The target is an Hpt domain protein from Duganella.

Target sequence: MSHYRYQSIDPTVLMEAAGDHGTFITLSHTFLEHAPGLFSRLEQAFARRDYQAIAASSHALKGMAMLIGAATFSSELQRHESAARQGCALDAAQAELAPLLALVMREVTQSIVRAVPQN

Starting nanobody, numbered sequentially along the chain: QVQLVESGGGLVQAGGSLRLSCAASGSIFYIDIMGWYRQAPGKQREVVATSSNRDGIYYADSVKGRFTISRDNDKNTVDLQMNNLKPEDTADYYCRAFVFDQNGALALYWGQGTQVTVSS

Structure prediction before any mutation:
């Protein structure tokens, strides 16, 4: 029964946590709705070098990334969270987050379409 | 921390009714989804009903038309009105919620469960 392979997410992680189709859809929409705002807060925290805000925003976004099985994105967020808690910034790695989020958002959208019974 | 506490379970005759209630307390900014799950002895846990402010209400086919989920966002409660109960509805019923804290972190919580026994 396994199917489509995603590059940046693993929808089986969310389906296991959700336990039903409707919850899977709702949590996927929740990610699409809230992740951009969390990421914007993280970007602002990077610009201000606000380590407390970097850690908090990275932590929150990482939790959502883990829920949808975005292993690479969550691993990068963990690195930023850990560095910030030690008073450090990973300036070179910051630029990689936006394209990772964009890919994750695209694939979550695809996973919703494939999960909805249509025809 | 968030705690979910169920109430309203018990013993009821077939054809009867019960109302389950679940209250969420603790460090809550926003509850995304609340719902009811059940597990009969020797069986896997299954969804009964879920409520989401965005995407509406879902019911398992086995309970449609007999059970009604309702949610009070001011009290952070979710209720399950169970009518026309059947012996196969006998199970432990669990409340579940996905909750945001003030920093935007989303976490899953389960209640301790409440027993419903439907006798024929």
């Amino acid at each position: 029964m396994s199917h489509y392979r995603y590059q940046s997410i693993d929808p089986t992680v969310l389906m296991e946590a959700a336990g039903d189709h409707g919850t899977f859809i709702t949590l996927s929409h929740t990610f699409l709705e809230h992740a951009p705002g969390l990421f914007s807060r993280l970007e602002q925290a990077f610009a201000r070098r606000d380590y407390q805000a970097i850690a908090a925003s990275s932590h929150a976004l990482k939790g959502m990334a883990m829920l949808i099985g975005a292993a690479t994105f969550s691993s990068e967020l963990q690195r930023h969270e850990s560095a910030a808690r030690q008073g450090c910034a990973l300036d070179a790695a910051q630029a990689e987050l936006a394209p990772l989020l964009a890919l994750v958002m695209r694939e979550v959208t695809q996973s919703i379409v494939r999960a909805v019974p249509q025809n | 921390q968030v705690q979910l506490v169920e109430s309203g379970g018990g013993l009821v005759q077939a054809g009867g009714s019960l109302r389950l209630s679940c209250a969420a307390s603790g460090s809550i900014f926003y509850i995304d989804i609340m719902g009811w799950y059940r597990q009969a002895p020797g069986k896997q846990r299954e969804v009964v009903a879920t409520s989401s402010n965005r995407d509406g209400i879902y019911y398992a086919d086995s309970v449609k038309g007999r059970f009604t989920i309702s949610r009070d966002n001011d009290k952070n409660t979710v209720d399950l009105q169970m009518n026309n109960l059947k012996p196969e509805d006998t199970a432990d019923y669990y409340c579940r919620a996905f909750v945001f804290d003030q920093n935007g972190a989303l976490a899953l919580y389960w209640g301790q469960g409440t027993q419903v026994t439907v006798s024929s």

Nothing here was measured, and every structure and outcome is a computed prediction.

The first mutant changed the binder's aspartate 32 to serine, in CDR1, and ranked far lower than the starting design, which remained the baseline. Asp32 had rested against the target's Thr30 and hydrogen-bonded to it. The shorter, uncharged serine may have filled that space poorly, but the mutant could not be placed reliably on the target, so its contacts were unknown.

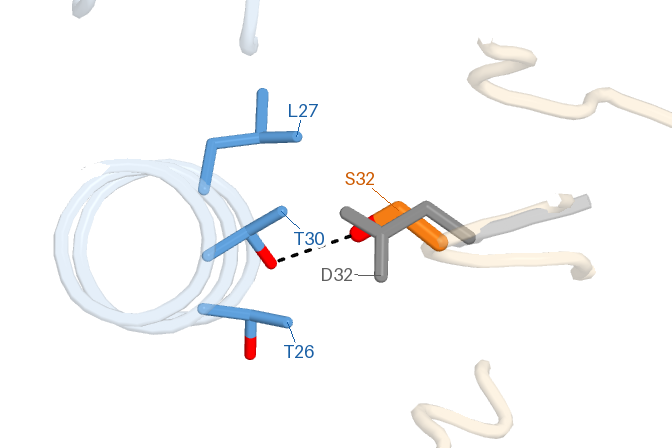
Aspartate 32 to serine near the target's Thr26, Leu27 and Thr30, with old side chains in gray, new ones in orange and target residues in blue. Dashes in these pictures mark polar contacts in a single prediction; the text goes by what most predictions agree on, which may be fewer bonds.

Changing leucine 108 to tryptophan, in CDR3, was computed to be strongly unfavorable. The leucine had only grazed the target's Ala17, and no dependable complex emerged with tryptophan. So faint a contact did not explain the result, although the large ring may have crowded its neighbors.

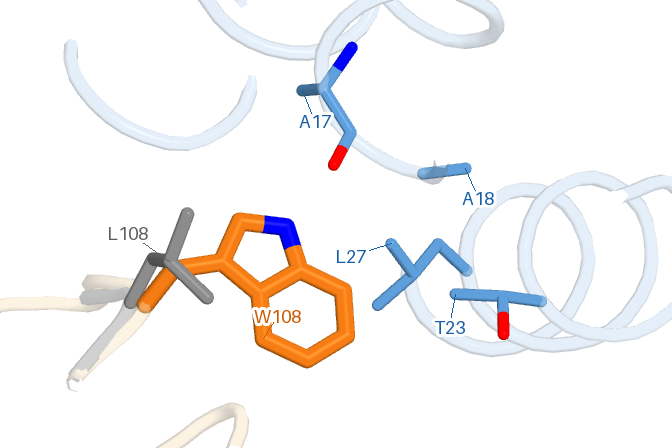
Leucine 108 to tryptophan, overlaid on the baseline pose, near the target's Ala17, Ala18, Thr23 and Leu27.

A mutant combining aspartate 32 to tyrosine, aspartate 55 to serine, arginine 96 to isoleucine and glycine 104 to valine came out far behind in the prediction, with no trustworthy binding mode. In the baseline, Asp55 in CDR2 hydrogen-bonded to the target's Thr26. Arg96 in CDR3 formed a salt bridge with the target's Asp20 and hydrogen-bonded to Thr23 and the backbone of Ala17 and Ala18. Isoleucine could supply none of these bonds, though the blame could not be assigned to one substitution.

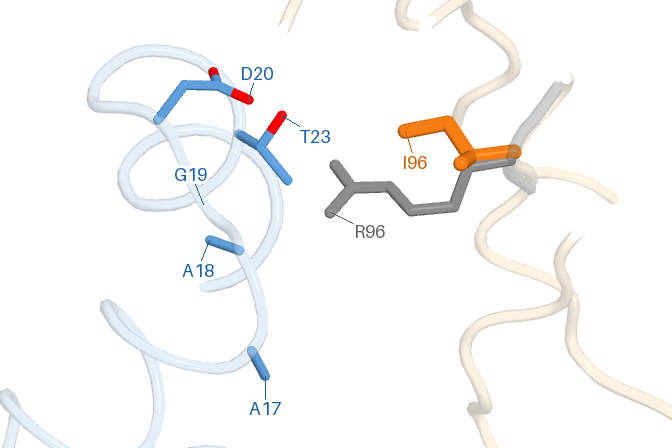
Arginine 96 to isoleucine, overlaid on the baseline pose, near the target's Ala17, Ala18, Gly19, Asp20 and Thr23.

Arginine 54 to leucine, in CDR2, was predicted to be very harmful and left the docking uncertain. The arginine had lain against the target's His29 and formed a salt bridge with Glu33. Leucine kept some hydrocarbon bulk but lacked the reach and positive charge that this pairing probably required.

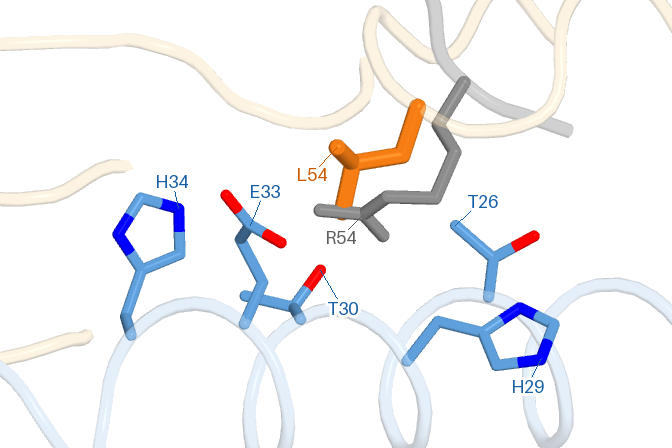
Arginine 54 to leucine near the target's Thr26, His29, Thr30, Glu33 and His34.

Together, aspartate 32 to serine, isoleucine 33 to histidine and arginine 96 to methionine ranked far lower and gave no reliable complex. The binder's Ile33 had offered a nonpolar surface to the target's Thr26 and Leu27, while methionine lacked arginine's hydrogen-bond donors. Since Ser32 had already done badly alone, little could be learned about the other substitutions.

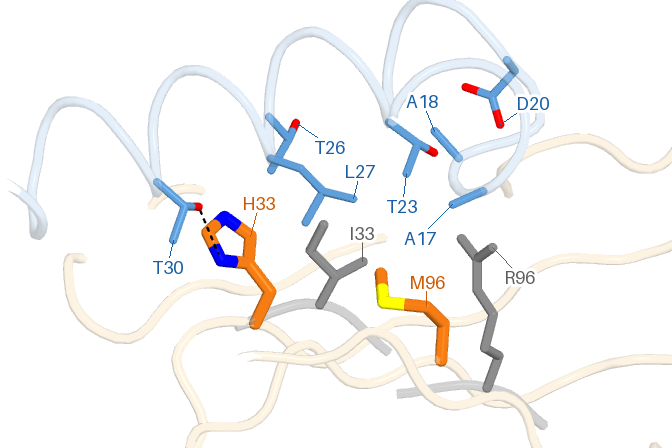
Isoleucine 33 to histidine and arginine 96 to methionine near the target's Ala17, Ala18, Asp20, Thr23, Thr26, Leu27 and Thr30.

Asparagine 103 to tyrosine, in CDR3, was predicted to be harmless but brought no gain, and it was not kept. A backbone hydrogen bond to the target's Arg41 gave way to glancing contacts with Leu38, Arg41 and Ala60. That bond apparently mattered little, or the new contacts offset its loss.

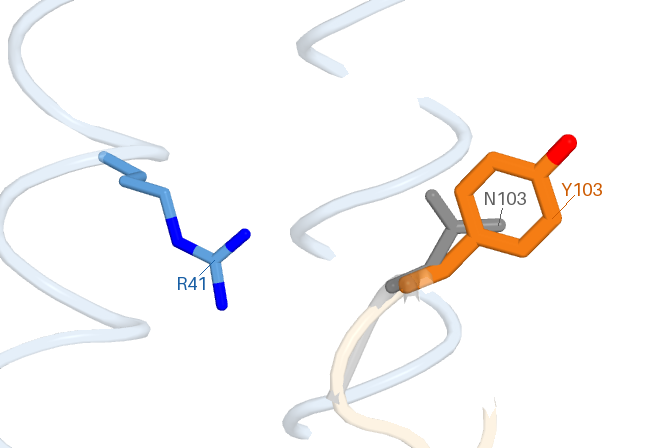
Asparagine 103 to tyrosine beside the target's Arg41.

At the next position, glycine 104 to aspartate was computed to be strongly favorable, and this mutant became the baseline. Glycine, having no side chain, had only brushed the target's Leu38, Ala60 and Met64. Aspartate settled against Leu38 and formed a salt bridge with Arg41. Because this substitution came alone, the gain belonged to it, most likely through the new charge pair.

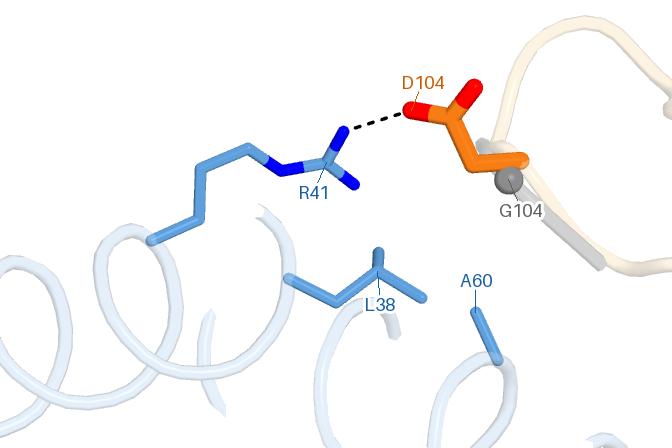
Glycine 104 to aspartate near the target's Leu38, Arg41 and Ala60.

Arginine 54 to aspartate came out far behind the new baseline in the prediction, without a credible docked structure. Here the arginine had hydrogen-bonded to the target's Thr30 and the backbone of Thr26, besides meeting His29 and Glu33. Aspartate, like leucine, could not reproduce that network, and its negative charge may also have repelled Glu33.

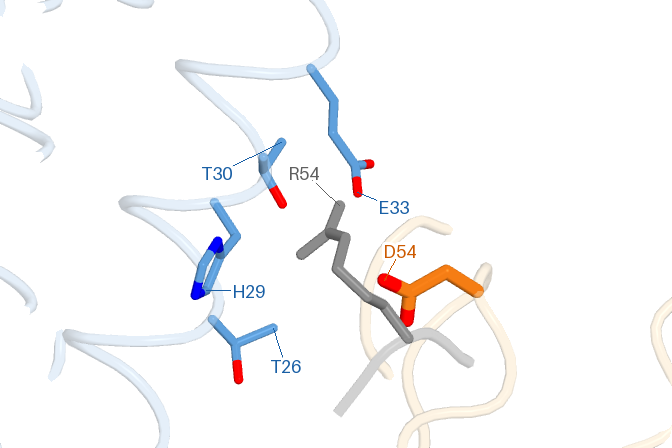
Arginine 54 to aspartate near the target's Thr26, His29, Thr30 and Glu33.

A mutant with threonine 50 to serine, arginine 96 to glutamate, phenylalanine 100 to tryptophan and leucine 108 to phenylalanine ranked far lower and could not be positioned with confidence. Thr50 and Leu108 had made only marginal contacts, whereas Phe100 in CDR3 had rested on the target's Thr30 and His34. Reversing the charge at position 96, beside the target's Asp20, was a plausible cause, but the larger rings may have contributed.

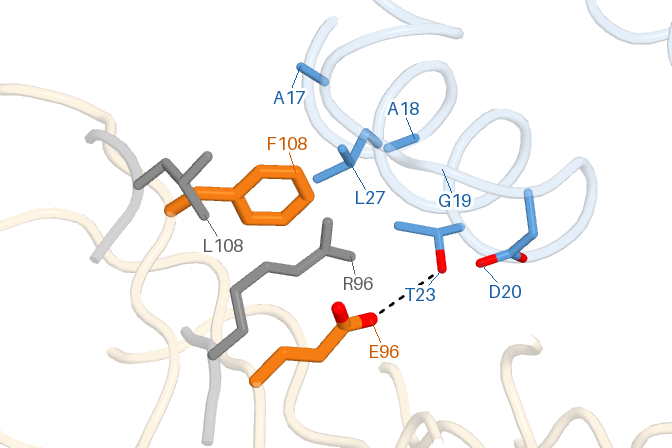
Arginine 96 to glutamate and leucine 108 to phenylalanine near the target's Ala17, Ala18, Gly19, Asp20, Thr23 and Leu27.

The combination of isoleucine 33 to valine, serine 52 to histidine and alanine 105 to valine was predicted to be helpful and became the baseline. Val33 preserved contact with the target's Thr23, Thr26 and Leu27, and Val105 stayed against Ala60. The clearest change was in CDR2, where Ser52 had scarcely reached the target's Thr26. Histidine, whose ring can both donate and accept hydrogen bonds, lay against Gly22 and Thr23 and bonded to Asp20 and Thr23, including the latter's backbone.

The target's Asp20 also changed partners, leaving the framework residues Tyr37 and Val47 for a hydrogen bond with Thr50 and contact with Tyr58. This network probably drove the gain, although His52 was not tested alone.

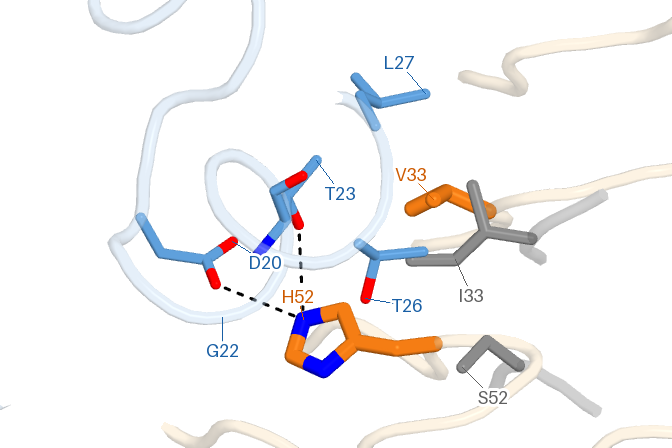
Isoleucine 33 to valine and serine 52 to histidine near the target's Asp20, Gly22, Thr23, Thr26 and Leu27.

A mutant carrying tyrosine 30 to arginine, aspartate 32 to isoleucine, asparagine 53 to proline and alanine 107 to glycine ranked higher, and all four substitutions were carried forward. Binder positions 30 and 107 had no lasting contact before or after. Pro53 leaned on the target's Thr26, which asparagine had only skimmed, and its ring may have stiffened CDR2.

Ile32 gave up the hydrogen bond to the target's Thr30 and only lightly touched Thr26, Leu27 and Thr30, so that bond was dispensable in this setting. Val33 also lost contact with the target's Leu27, and Arg54 with Thr26 and His29. The contacts therefore explained the gain only in part.

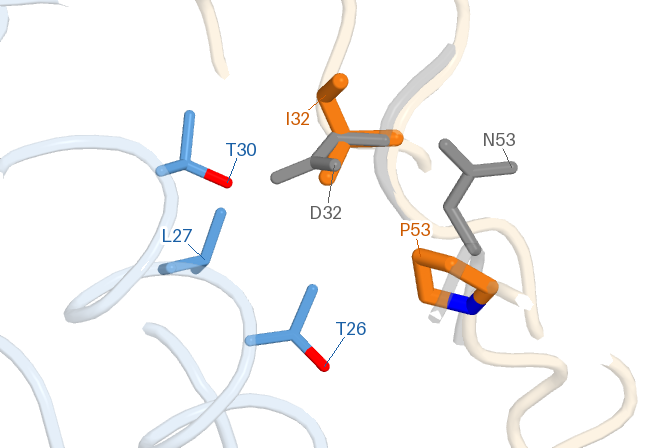
Aspartate 32 to isoleucine and asparagine 53 to proline near the target's Thr26, Leu27 and Thr30.

Arginine 96 to lysine, phenylalanine 100 to tyrosine and valine 105 to arginine were together computed to be unfavorable. Lysine kept the charge and the hydrogen bond to the target's Ala17 backbone but lost the one to Ala18, perhaps because a single amine spans less than arginine's forked tip. Tyr100 retained His34 but lost Thr30 and Met64. These losses apparently outweighed new contacts from Arg105 to the target's His59, Asp104 to Leu38 and Leu106 to Leu67.

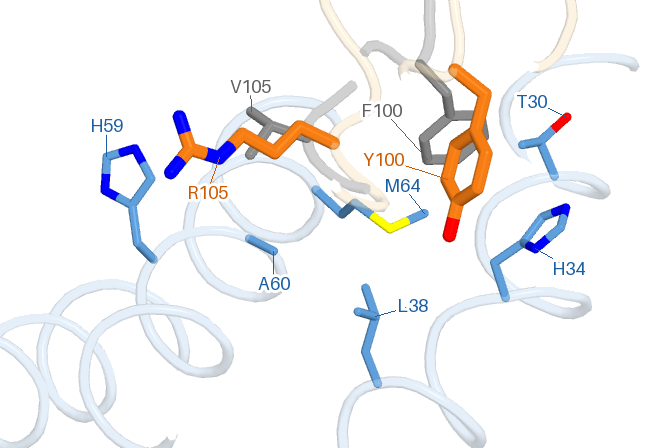
Phenylalanine 100 to tyrosine and valine 105 to arginine near the target's Thr30, His34, Leu38, His59, Ala60 and Met64.

Combining valine 33 to glutamine, histidine 52 to leucine, arginine 96 to leucine and leucine 106 to histidine was predicted to be very harmful, and the binding mode became uncertain. Leucines could not make the side-chain hydrogen bonds of His52 and Arg96. Meanwhile, polar groups replaced the nonpolar ones that had met the target's Thr23 and Thr26 from position 33 and Met64 from position 106. Any of these changes could have contributed.

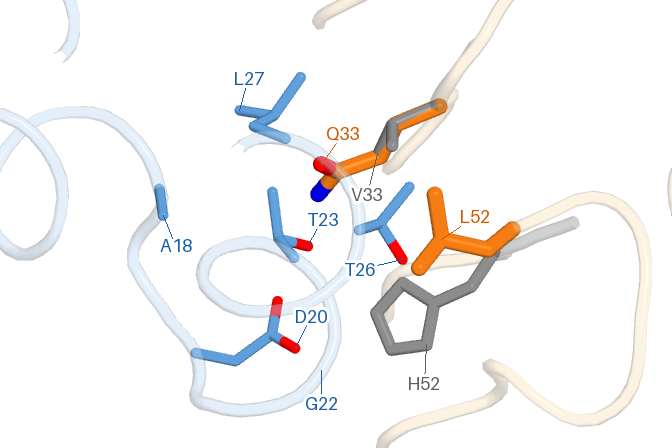
Histidine 52 to leucine and valine 33 to glutamine, overlaid on the baseline pose, near the target's Ala18, Asp20, Gly22, Thr23, Thr26 and Leu27.

A mutant with isoleucine 32 to threonine, tyrosine 58 to valine, phenylalanine 98 to leucine and aspartate 104 to leucine came out far behind in the prediction. Phe98 in CDR3 had spanned the target's Ala17, Thr23, Leu27 and Leu67, whereas the smaller leucine reached only Leu27. Leu104 touched the target's Leu38 but could not pair with Arg41, and Thr32 and Val58 made no stable contact. The target's Asp20 returned to Tyr37 and Val47, losing its bonds to Thr50 and His52. The damage was probably shared among several sites.

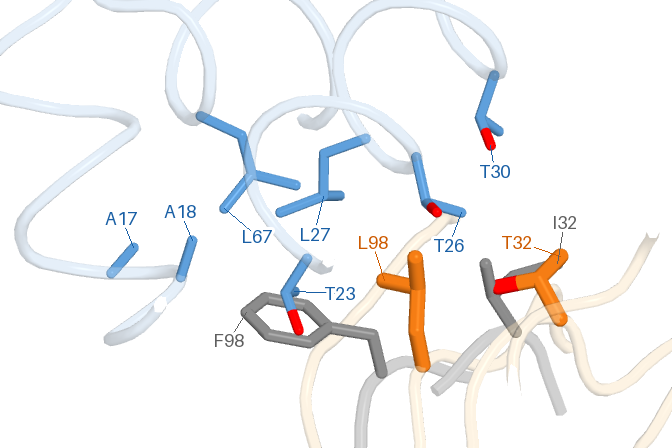
Phenylalanine 98 to leucine and isoleucine 32 to threonine near the target's Ala17, Ala18, Thr23, Thr26, Leu27, Thr30 and Leu67.

Glycine 56 to arginine, in CDR2, ranked level with the baseline and was not adopted. Glycine had made no regular contact, and arginine merely grazed the target's Thr26. The target's Asp20 traded its bonds with Thr50 and His52 for ones with Tyr37 and Arg96, while His52 gained a bond to Thr26. The two arrangements seemed about equally acceptable.

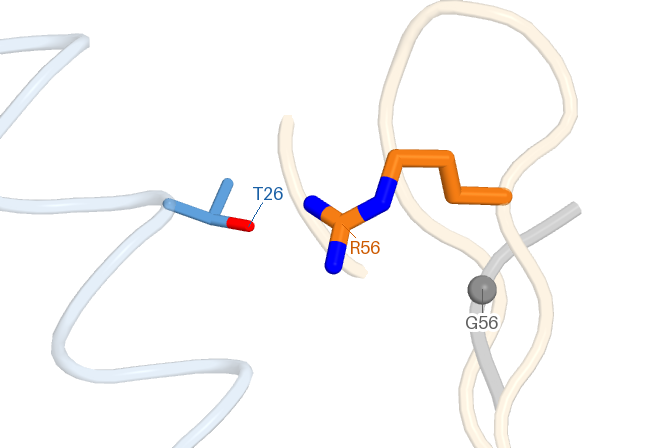
Glycine 56 to arginine beside the target's Thr26.

Histidine 52 to glutamine, tyrosine 58 to lysine and arginine 96 to leucine were jointly computed to be strongly unfavorable. Gln52 still touched the target's Gly22 and bonded to Thr26, but it lost Asp20 and Thr23. Lys58 did not engage Asp20 despite its opposite charge, and Thr50 lost its bond there too. Leu96 no longer held the backbone of the target's Ala17 and Ala18. A new contact between the binder's Val47 and the target's Gly19 apparently did little to compensate.

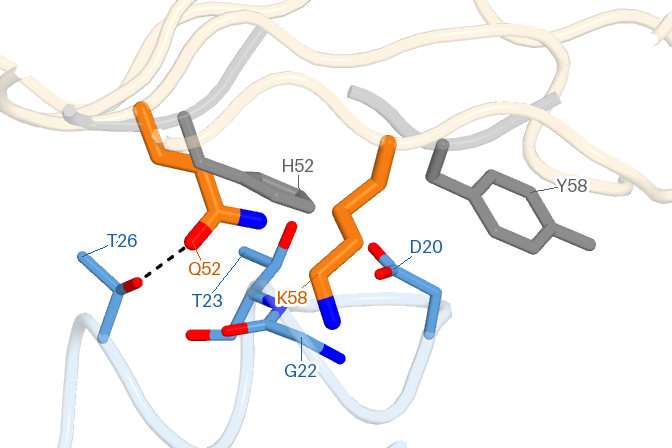
Histidine 52 to glutamine and tyrosine 58 to lysine near the target's Asp20, Gly22, Thr23 and Thr26.

A mutant with arginine 30 to serine, valine 33 to isoleucine, proline 53 to glycine and tyrosine 58 to aspartate ranked lower. Ser30 remained away from the target, and Ile33 regained contact with Leu27. However, Gly53 lost the target's Thr26, and Asp58 put a negative charge close to Asp20. His52 shifted its hydrogen bonding from Asp20 and Thr23 to Thr26. Charge repulsion and a looser loop were both reasonable explanations.

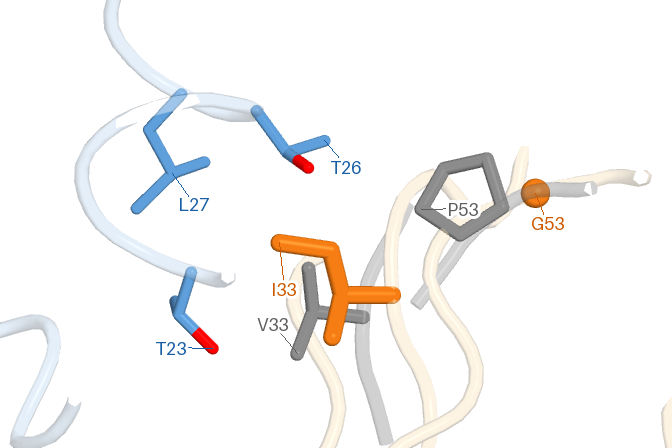
Valine 33 to isoleucine and proline 53 to glycine near the target's Thr23, Thr26 and Leu27.

The best design overall was thus the baseline carrying Arg30, Ile32, Val33, His52, Pro53, Asp104, Val105 and Gly107. It ranked far higher than the starting nanobody, and its interface was predicted with confidence.

Final sequence: QVQLVESGGGLVQAGGSLRLSCAASGSIFRIIVMGWYRQAPGKQREVVATSHPRDGIYYADSVKGRFTISRDNDKNTVDLQMNNLKPEDTADYYCRAFVFDQNDVLGLYWGQGTQVTVSS

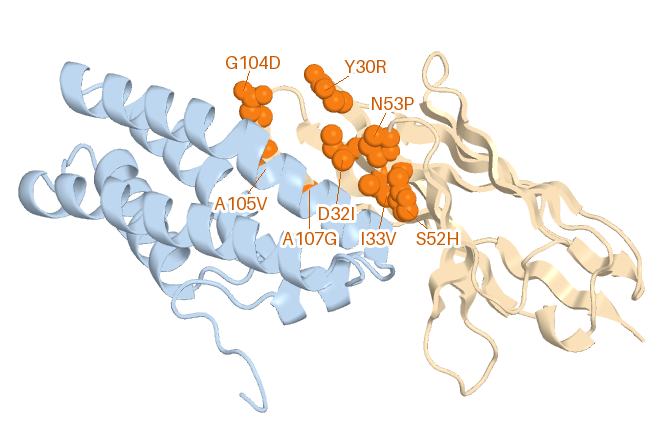
The whole final complex, with the target in pale blue, the binder in pale orange and side chains that differ from the start as orange spheres.

The predictions favored a binder with nonpolar side chains against the target's helices and polar partners for its charged residues and exposed backbone. The best-isolated gain came from aspartate at binder position 104, opposite the target's Arg41. The target's Asp20 and Thr23 were well served by His52, with Thr50 and Tyr58 also meeting Asp20. Arg96 held the backbone of the target's Ala17 and Ala18, and every mutant that replaced it ranked lower, although always with other substitutions present.

For packing, the predictions favored Phe98 against the target's Ala17, Thr23, Leu27 and Leu67, and Phe100 against Thr30, His34 and Met64. Compact nonpolar residues completed the surface, with Val33 and Pro53 at the target's Thr26, Val105 at Ala60 and Leu106 at Met64.

Binder positions 56 and 103 tolerated larger side chains without gain. The predictions argued against serine at 32, tryptophan at 108, and leucine or aspartate at 54, each tested alone in an earlier baseline, although Arg54 was no longer a main contact in the final design. Less directly, they argued against stripping hydrogen-bonding groups from positions 52 and 96 or placing a negative charge beside the target's Asp20.